Biochemist: Which surface does this minibinder cover on its target, a bacterial YdhG-like domain-containing protein?

Target: MKDPNVDEFIQSADKWSAEMAFLRRILLDCLMVETYKWRTPVYMVGTKNIIAISSLKDHCALNFFNGALLQDEENMLIKPGEHTQLGRWMKFNSVEQILAKEELIKAYILEAIEVEKMGLKMEKSTEIPHPEELTAIFDKKPALKTAFDKLTLGRQRAYLRFFTDGKQSETRTSRIEKNEKYILKGIGLTDCICGLTKRKPSCDGSHRAIENFKR

Starting binder, 93 residues: QNYLIFMFEEGLTLFVNIISNDGELTVEYGYYDNEEGETESYTVSLDNFKEGIEELLIELGIDPEAIIEDLKAQIEETEDDEDDVEELLEELN

Predicted starting complex, target first:
Amino acid sequence: MKDPNVDEFIQSADKWSAEMAFLRRILLDCLMVETYKWRTPVYMVGTKNIIAISSLKDHCALNFFNGALLQDEENMLIKPGEHTQLGRWMKFNSVEQILAKEELIKAYILEAIEVEKMGLKMEKSTEIPHPEELTAIFDKKPALKTAFDKLTLGRQRAYLRFFTDGKQSETRTSRIEKNEKYILKGIGLTDCICGLTKRKPSCDGSHRAIENFKR
Amino acid sequence: QNYLIFMFEEGLTLFVNIISNDGELTVEYGYYDNEEGETESYTVSLDNFKEGIEELLIELGIDPEAIIEDLKAQIEETEDDEDDVEELLEELN
Repeated sequence: MKDPNVDEFIQSADKWSAEMAFLRRILLDCLMVETYKWRTPVYMVGTKNIIAISSLKDHCALNFFNGALLQDEENMLIKPGEHTQLGRWMKFNSVEQILAKEELIKAYILEAIEVEKMGLKMEKSTEIPHPEELTAIFDKKPALKTAFDKLTLGRQRAYLRFFTDGKQSETRTSRIEKNEKYILKGIGLTDCICGLTKRKPSCDGSHRAIENFKR
Repeated sequence: QNYLIFMFEEGLTLFVNIISNDGELTVEYGYYDNEEGETESYTVSLDNFKEGIEELLIELGIDPEAIIEDLKAQIEETEDDEDDVEELLEELN
């Protein structure tokens, strides 16, 4: 079913309106659920976002949320940036190109749907190596390890990055030991402890304004 | 008038919406948790953007340096106004 917000997005576009309309048709032909999120056409299967249509300066694109998991045998997918983990662009700059590649585009869309149905996921940063100092402390303090493992994956990543950034073993050990009490309480590295934030796990900015981020 | 950039990480959709009003840039940025449906967003003036998004990324356990480099690349691919591009890239440096 066509979403009226996507109608307006495409009709009001300064660039790529025709191209995006053809990409939209191909997506709907693959029986995807059309929605509008973050001011962008987004295509779903079930409750999962699979593809967005993006308008770029010199192209329009299909933005594959989990594009890294596709085989990409025809080398159609481009990383938006060098460090982009999952997302991939398939770019177009003419209606003729889209029409010529329609069967290929459908094949990529159907693969993206199948990848989601199979539950394939890229490995997460819980695979960031624990520094030796952390492993040693966890061996001595199993309650600390249990508390660390109960933190959200994002909080675990923040701590691991902070601990690992220490170039010397003494620095890494000191960073771990100074944060043990916060870890035991389930408190993340950047969680506000001042009591001013209205949202957890992060500060809403009031703490930072007091502490002087200079421009 | 406004330009939207996505940065997809495992389980999260990060977004940056750049809004230009009479030559003044404001930035809305945030995330959508694809697993839990949770969302957060923040709107700041340009000169608070780098610090704000870096703090969010650290809290989410995401490499701020890597994301900022990808954001710069996407700004160059998305934004048409070269003066706005220059101003955004300068803030992110």

Structural biologist: Its strands lie against a largely aromatic patch around the target's Trp38 and Phe65. Its second helix follows the target loop from Pro80 to Thr84 and reaches Trp89 and Lys57, while its first helix faces Thr190 and nearby arginines. All structures and effects on binding here are computed rather than measured, with each verdict reflecting how a structure prediction model rates the interface.

Biochemist: With that design as the reference, what comes of aspartate in place of Glu55, glutamate in place of Gln74 and serine in place of Asp80?

Structural biologist: This mutant is predicted to bind far more weakly. In the first helix, Asp55 keeps the salt bridge to the target's Arg208. Glu74, in the second, brings a charge against the target's Pro80 and Trp89, and Ser80, in a loop, loses the salt bridge to its Lys15. Either change could be costly, but the pose also shifts, and no single edit can be blamed.

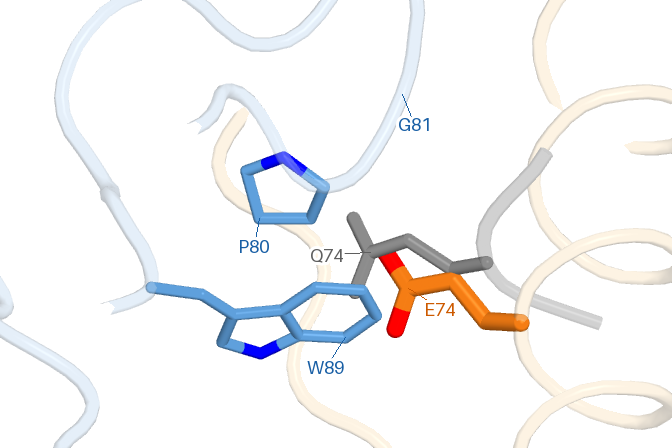
Glutamate in place of Gln74 near target Pro80, Gly81 and Trp89, with the old side chain gray, the new one orange and target residues blue. In every panel, a dashed line is a polar contact in that particular model; a bond that most other predictions lack is treated as absent in the text.

Biochemist: What about lysine in place of Ala73?

Structural biologist: Predicted binding is about the same, so the reference stays. This second-helix alanine only grazes the target's Pro80 and Gly81, and lysine, for all its length, adds just a glancing contact with its Lys79.

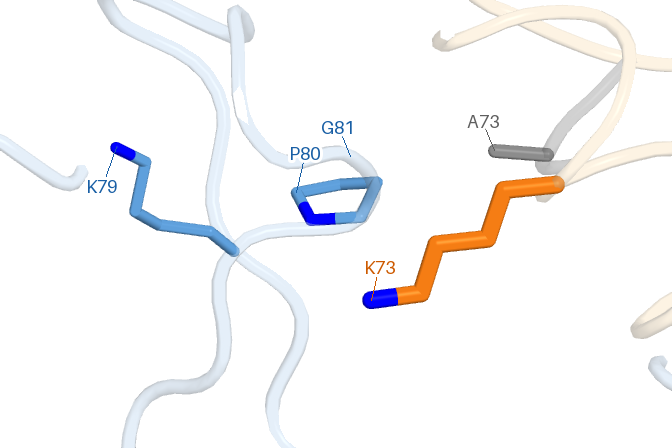
Lysine in place of Ala73, with target Lys79, Pro80 and Gly81.

Biochemist: And tyrosine in place of Asp70?

Structural biologist: The prediction is much weaker binding. From the second helix, Asp70 hydrogen-bonds to the target's backbone at Glu82, His83 and Thr84, and to the Thr84 side chain. A compact carboxylate suits such a loop, and a bulky ring probably cannot substitute. The mutant cannot be placed reliably, so its contacts are unknown.

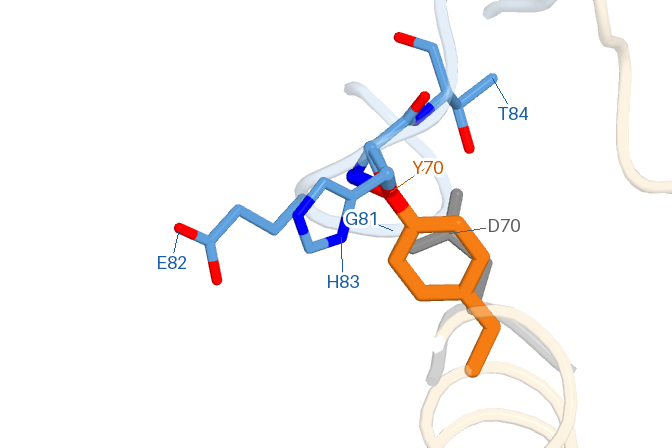
Tyrosine in place of Asp70, with target Gly81, Glu82, His83 and Thr84.

Biochemist: How does threonine in place of Leu4 fare?

Structural biologist: It is predicted to bind more tightly and becomes the reference. Leucine, on the first strand, rests against the target's Trp38, whereas threonine hydrogen-bonds to that residue's backbone and to neighboring Thr40. Its hydroxyl plausibly satisfies polar groups that leucine cannot. The binder's Asn17 also gains contact with target Arg39, and its Asn34 a backbone hydrogen bond with target Lys48.

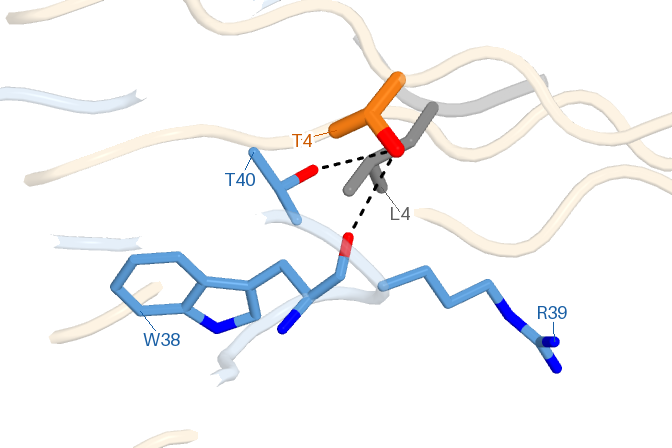
Threonine in place of Leu4, with target Trp38, Arg39 and Thr40.

Biochemist: On that background, what does glutamine in place of Asp70 do?

Structural biologist: That mutant is expected to bind far more weakly. The hydrogen bonds to the target loop vanish, leaving a faint contact with its Thr84. Since both glutamine and tyrosine fall short, the site seems to need aspartate's charge, its short reach, or both.

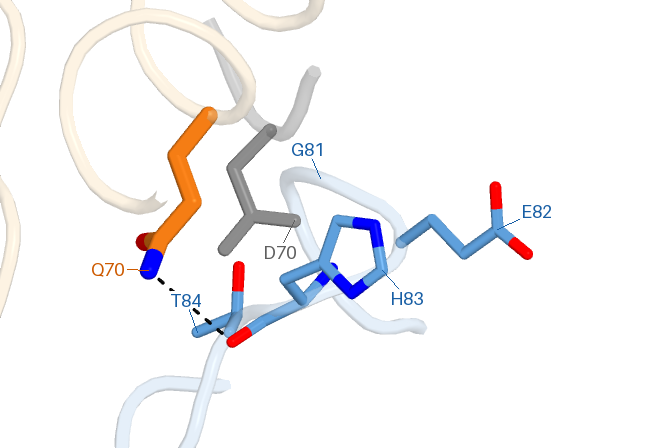
Glutamine in place of Asp70, beside the target loop from Gly81 to Thr84.

Biochemist: Isoleucine in place of Leu56?

Structural biologist: Modelled binding hardly moves. The first-helix leucine has no lasting target contact, and isoleucine merely brushes the target's Arg199. The bond between binder Asn34 and target Lys48 drops out at no evident cost.

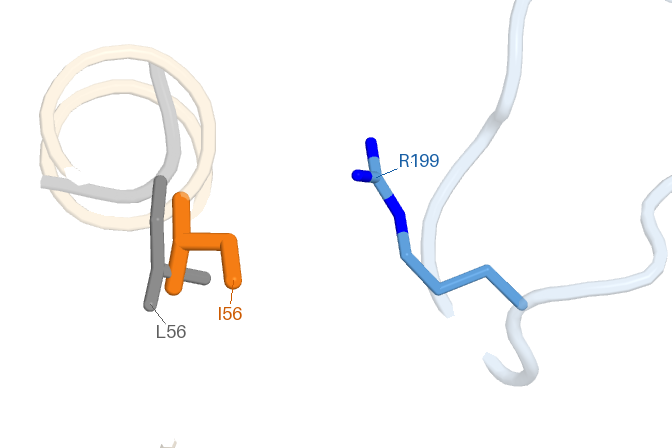
Isoleucine in place of Leu56, with target Arg199.

Biochemist: What happens with phenylalanine in place of Thr13?

Structural biologist: It is predicted to bind about as tightly as the reference. On the second strand, threonine contacts the target's Trp38, and phenylalanine reaches its Phe65 too. The contacts do not explain why the added aromatic packing brings no gain.

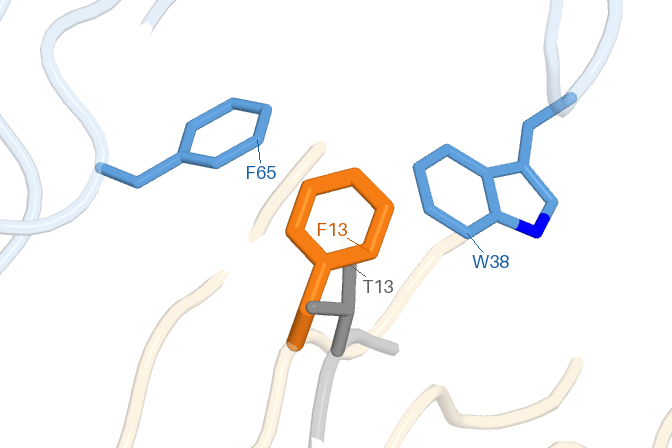
Phenylalanine in place of Thr13, with target Trp38 and Phe65.

Biochemist: Suppose we combine valine in place of Phe8, glutamine in place of Glu55 and tyrosine in place of Gly61?

Structural biologist: Computed binding stays level, so none is kept. On the first strand, Val8 retains the target's Phe65 but trades its Asn63 and Gly87 for Leu86. Gln55 gives up a marginal contact with target Arg208. In a loop where glycine only skims the surface, Tyr61 lies against the target's Gly154, Arg155 and Ala158. Gains and losses may cancel, or each may be small.

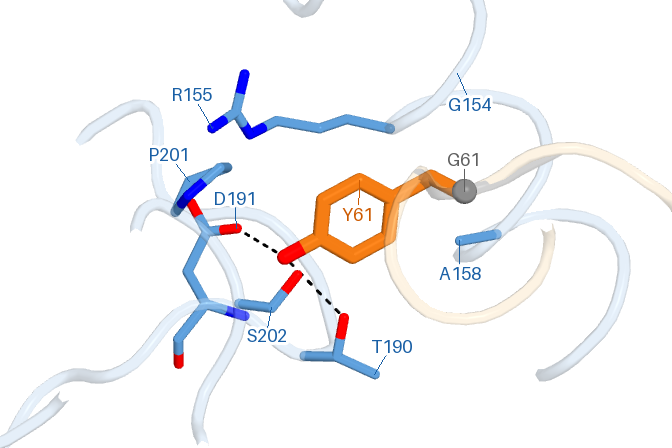
Tyrosine in place of Gly61, with the old binder laid onto the new pose, near target residues including Gly154, Arg155 and Ala158.

Biochemist: And serine in place of Leu60?

Structural biologist: No real change in binding is predicted. Either side chain at this first-helix position makes only fringe contact around the target's Ala158. Elsewhere, binder Glu69 gains a hydrogen bond to target His83 but approaches the like charge of target Glu82, perhaps an even trade.

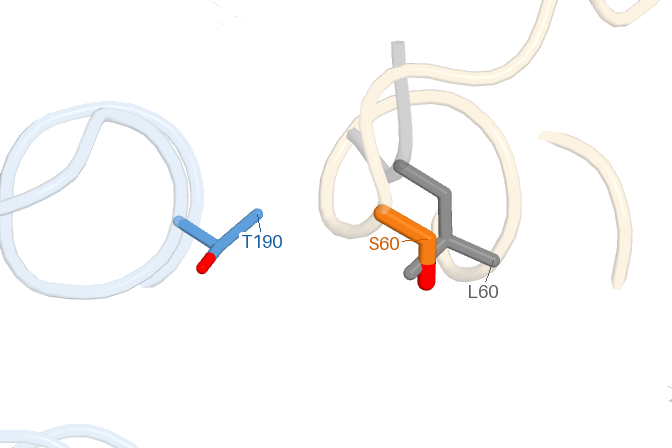
Serine in place of Leu60, with target Thr190.

Biochemist: What of glutamine in place of Phe8?

Structural biologist: This mutant is predicted to bind more tightly, so Gln8 joins Thr4 in the reference. Glutamine stays against the target's Phe65 and exchanges its Asn63 and Gly87 for Leu86, while binder Phe6 now reaches Phe65 as well. Hydrogen bonds from binder Thr4 to target Thr40 and from binder Asp70 to target Glu82 are lost. The valine-containing mutant packs similarly without improving, so contacts alone do not explain the gain.

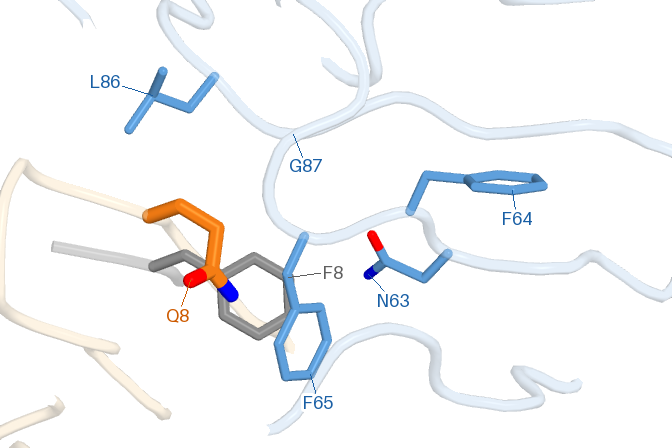
Glutamine in place of Phe8, with target Asn63, Phe64, Phe65, Leu86 and Gly87.

Biochemist: Then lysine in place of Gln8?

Structural biologist: Far weaker binding is predicted, and glutamine stays. Lysine meets the same target residues, Phe65 and Leu86, and contacts even appear elsewhere, including a salt bridge from binder Glu10 to target Arg157. One inference is that this largely nonpolar spot accepts neutral side chains but penalizes a positive charge.

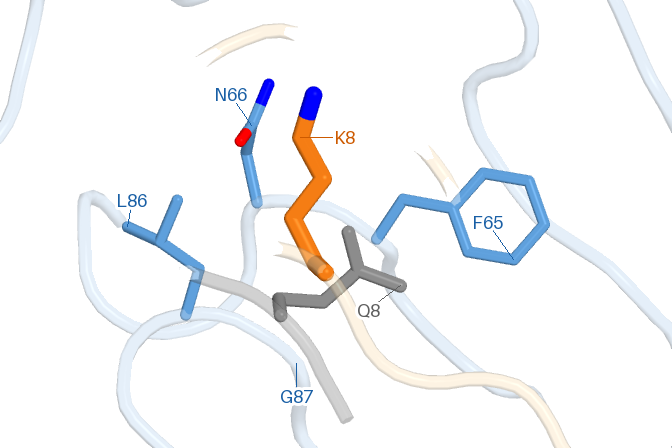
Lysine in place of Gln8, with target Phe65, Asn66, Leu86 and Gly87.

Biochemist: How about tyrosine in place of Glu10, leucine in place of Ile62 and valine in place of Glu79?

Structural biologist: With these loop edits, the mutant is predicted to bind more tightly, and all three enter the reference. Where Glu10 leans on the target's Lys124, Tyr10 lies against its Thr126 and makes a backbone hydrogen bond to its Arg157. Leu62 gains a slight contact with target Arg161, and Val79, like the glutamate, only skims target Lys57. Binder Gln8 now hydrogen-bonds to target Asn63, and the lost bonds from binder Thr4 and Asp70 return. Tyrosine changes its contacts most visibly, but its contribution is not isolated.

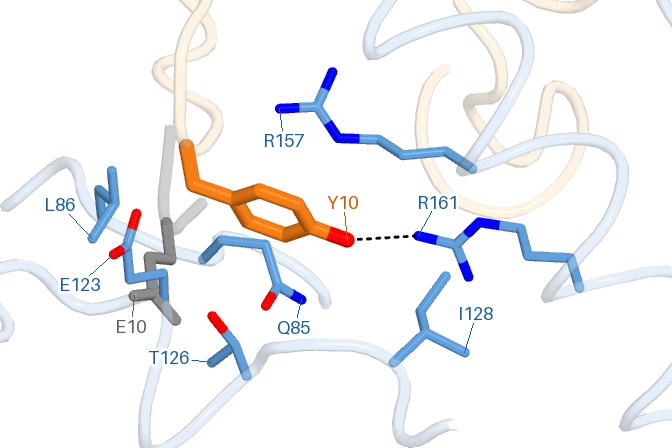
Tyrosine in place of Glu10, with target residues including Leu86, Thr126 and Arg157.

Biochemist: What follows from aspartate in place of Glu35, leucine in place of Gln74 and valine in place of Thr78?

Structural biologist: Predicted binding is essentially unchanged, as are the partners. Asp35, in a loop, preserves the salt bridge to target Lys121. In the second helix, Leu74 still sits against the target's Pro80 and Trp89, and Val78 remains at the edge of its Ser55, Leu56 and Lys57.

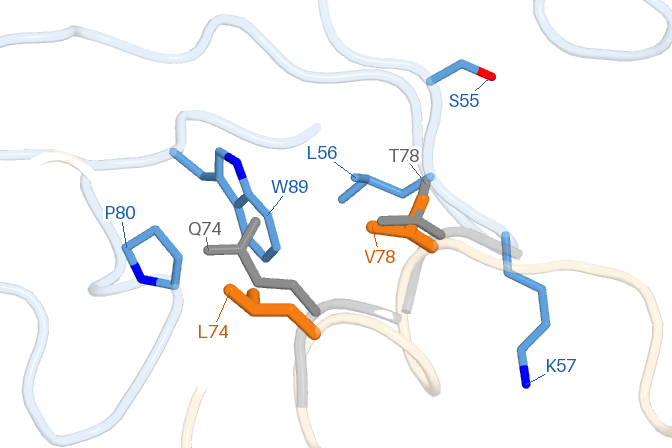
Leucine in place of Gln74 and valine in place of Thr78, with target Ser55, Leu56, Lys57, Pro80 and Trp89.

Biochemist: Serine in place of Gly52?

Structural biologist: The mutant is expected to bind much like the reference. This first-helix glycine hardly reaches the target's Arg199, and serine finds no consistent partner.

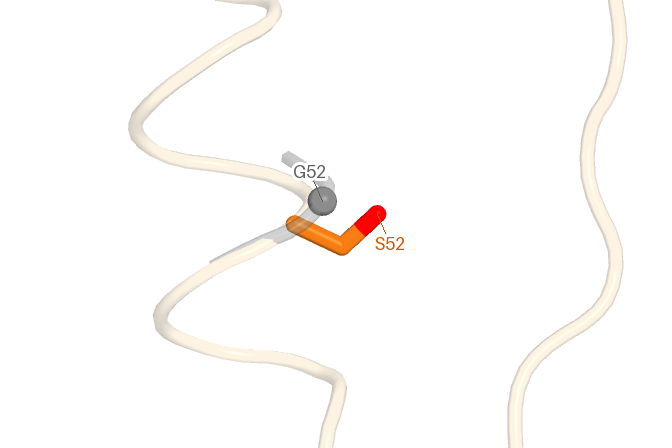
Serine in place of Gly52, with no target residue close enough to be drawn.

Biochemist: And aspartate in place of Glu77?

Structural biologist: Binding is again predicted to be similar. The shorter residue in the second helix keeps the backbone-to-backbone hydrogen bond with the target's Lys57 and the contact with its Trp89, but loses the salt bridge to its Lys91. Binder Asp80 also leaves Lys57. Those lost contacts therefore look dispensable here.

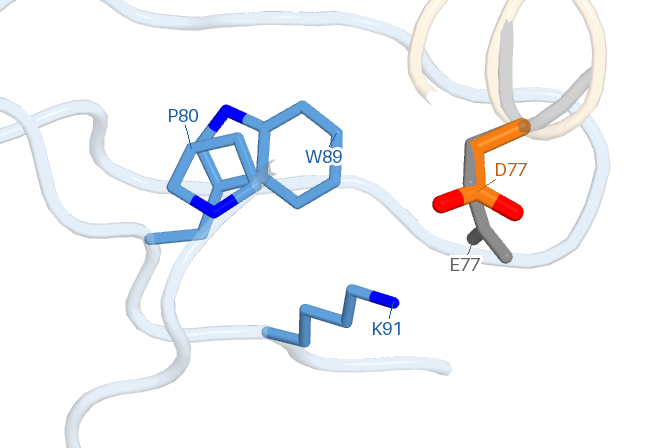
Aspartate in place of Glu77, with the old binder laid onto the new pose, near target Pro80, Trp89 and Lys91.

Biochemist: What does valine in place of Thr78 do alone?

Structural biologist: It leaves computed binding about where it is. Similar in size to threonine, valine keeps the light contacts with the target's Ser55 to Lys57 and just reaches its Trp89. Binder Tyr10 also picks up target Glu127, with no clear benefit.

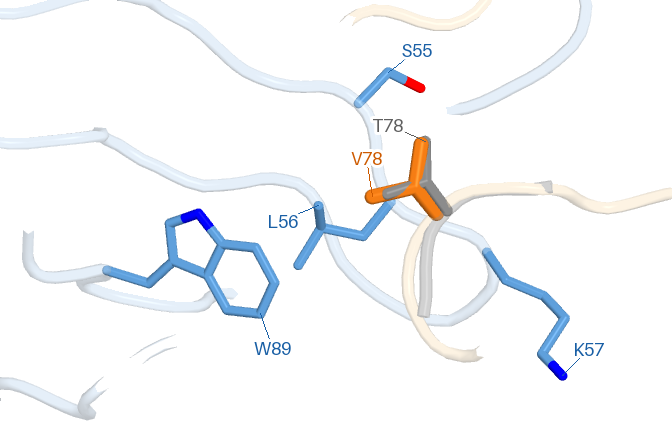
Valine in place of Thr78, with target Ser55, Leu56, Lys57 and Trp89.

Biochemist: Which design ranks best overall?

Structural biologist: The reference carrying Thr4, Gln8, Tyr10, Leu62 and Val79. It is predicted to bind far more tightly than the start, and its interface is modelled with confidence.

Final binder: QNYTIFMQEYGLTLFVNIISNDGELTVEYGYYDNEEGETESYTVSLDNFKEGIEELLIELGLDPEAIIEDLKAQIEETVDDEDDVEELLEELN

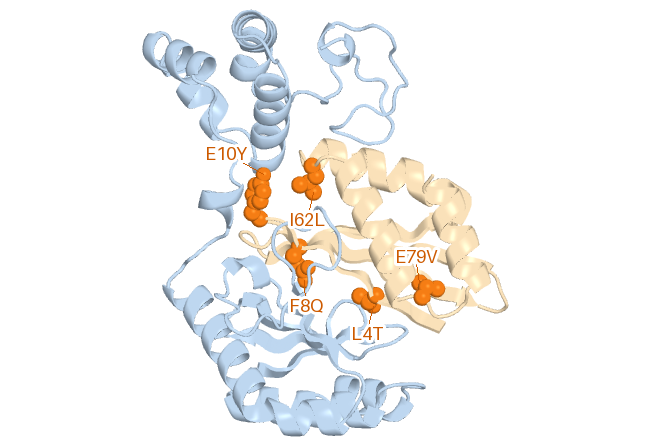
The whole final complex, with the target pale blue, the binder pale orange and side chains that differ from the start as orange spheres.

Biochemist: So what does this target want from a binder?

Structural biologist: The predictions favor aspartate at binder position 70, hydrogen-bonded to the target loop from Glu82 to Thr84. On the first strand, they prefer threonine's small hydroxyl-bearing side chain at 4 and glutamine's neutral amide at 8. Binder Tyr10, Leu62 and Val79 are favored as a set. The binder's aromatic Phe6, Phe15 and Tyr32 surround target Trp38, though no mutant tests them. Near target Trp89, glutamine or leucine appears acceptable at binder position 74, and either acidic residue at 77.

They argue against tyrosine or glutamine at binder position 70, lysine at 8, and the combination of Asp55, Glu74 and Ser80. Single edits at the binder's fringe, at 52, 56, 60, 73 and 78, make little predicted difference.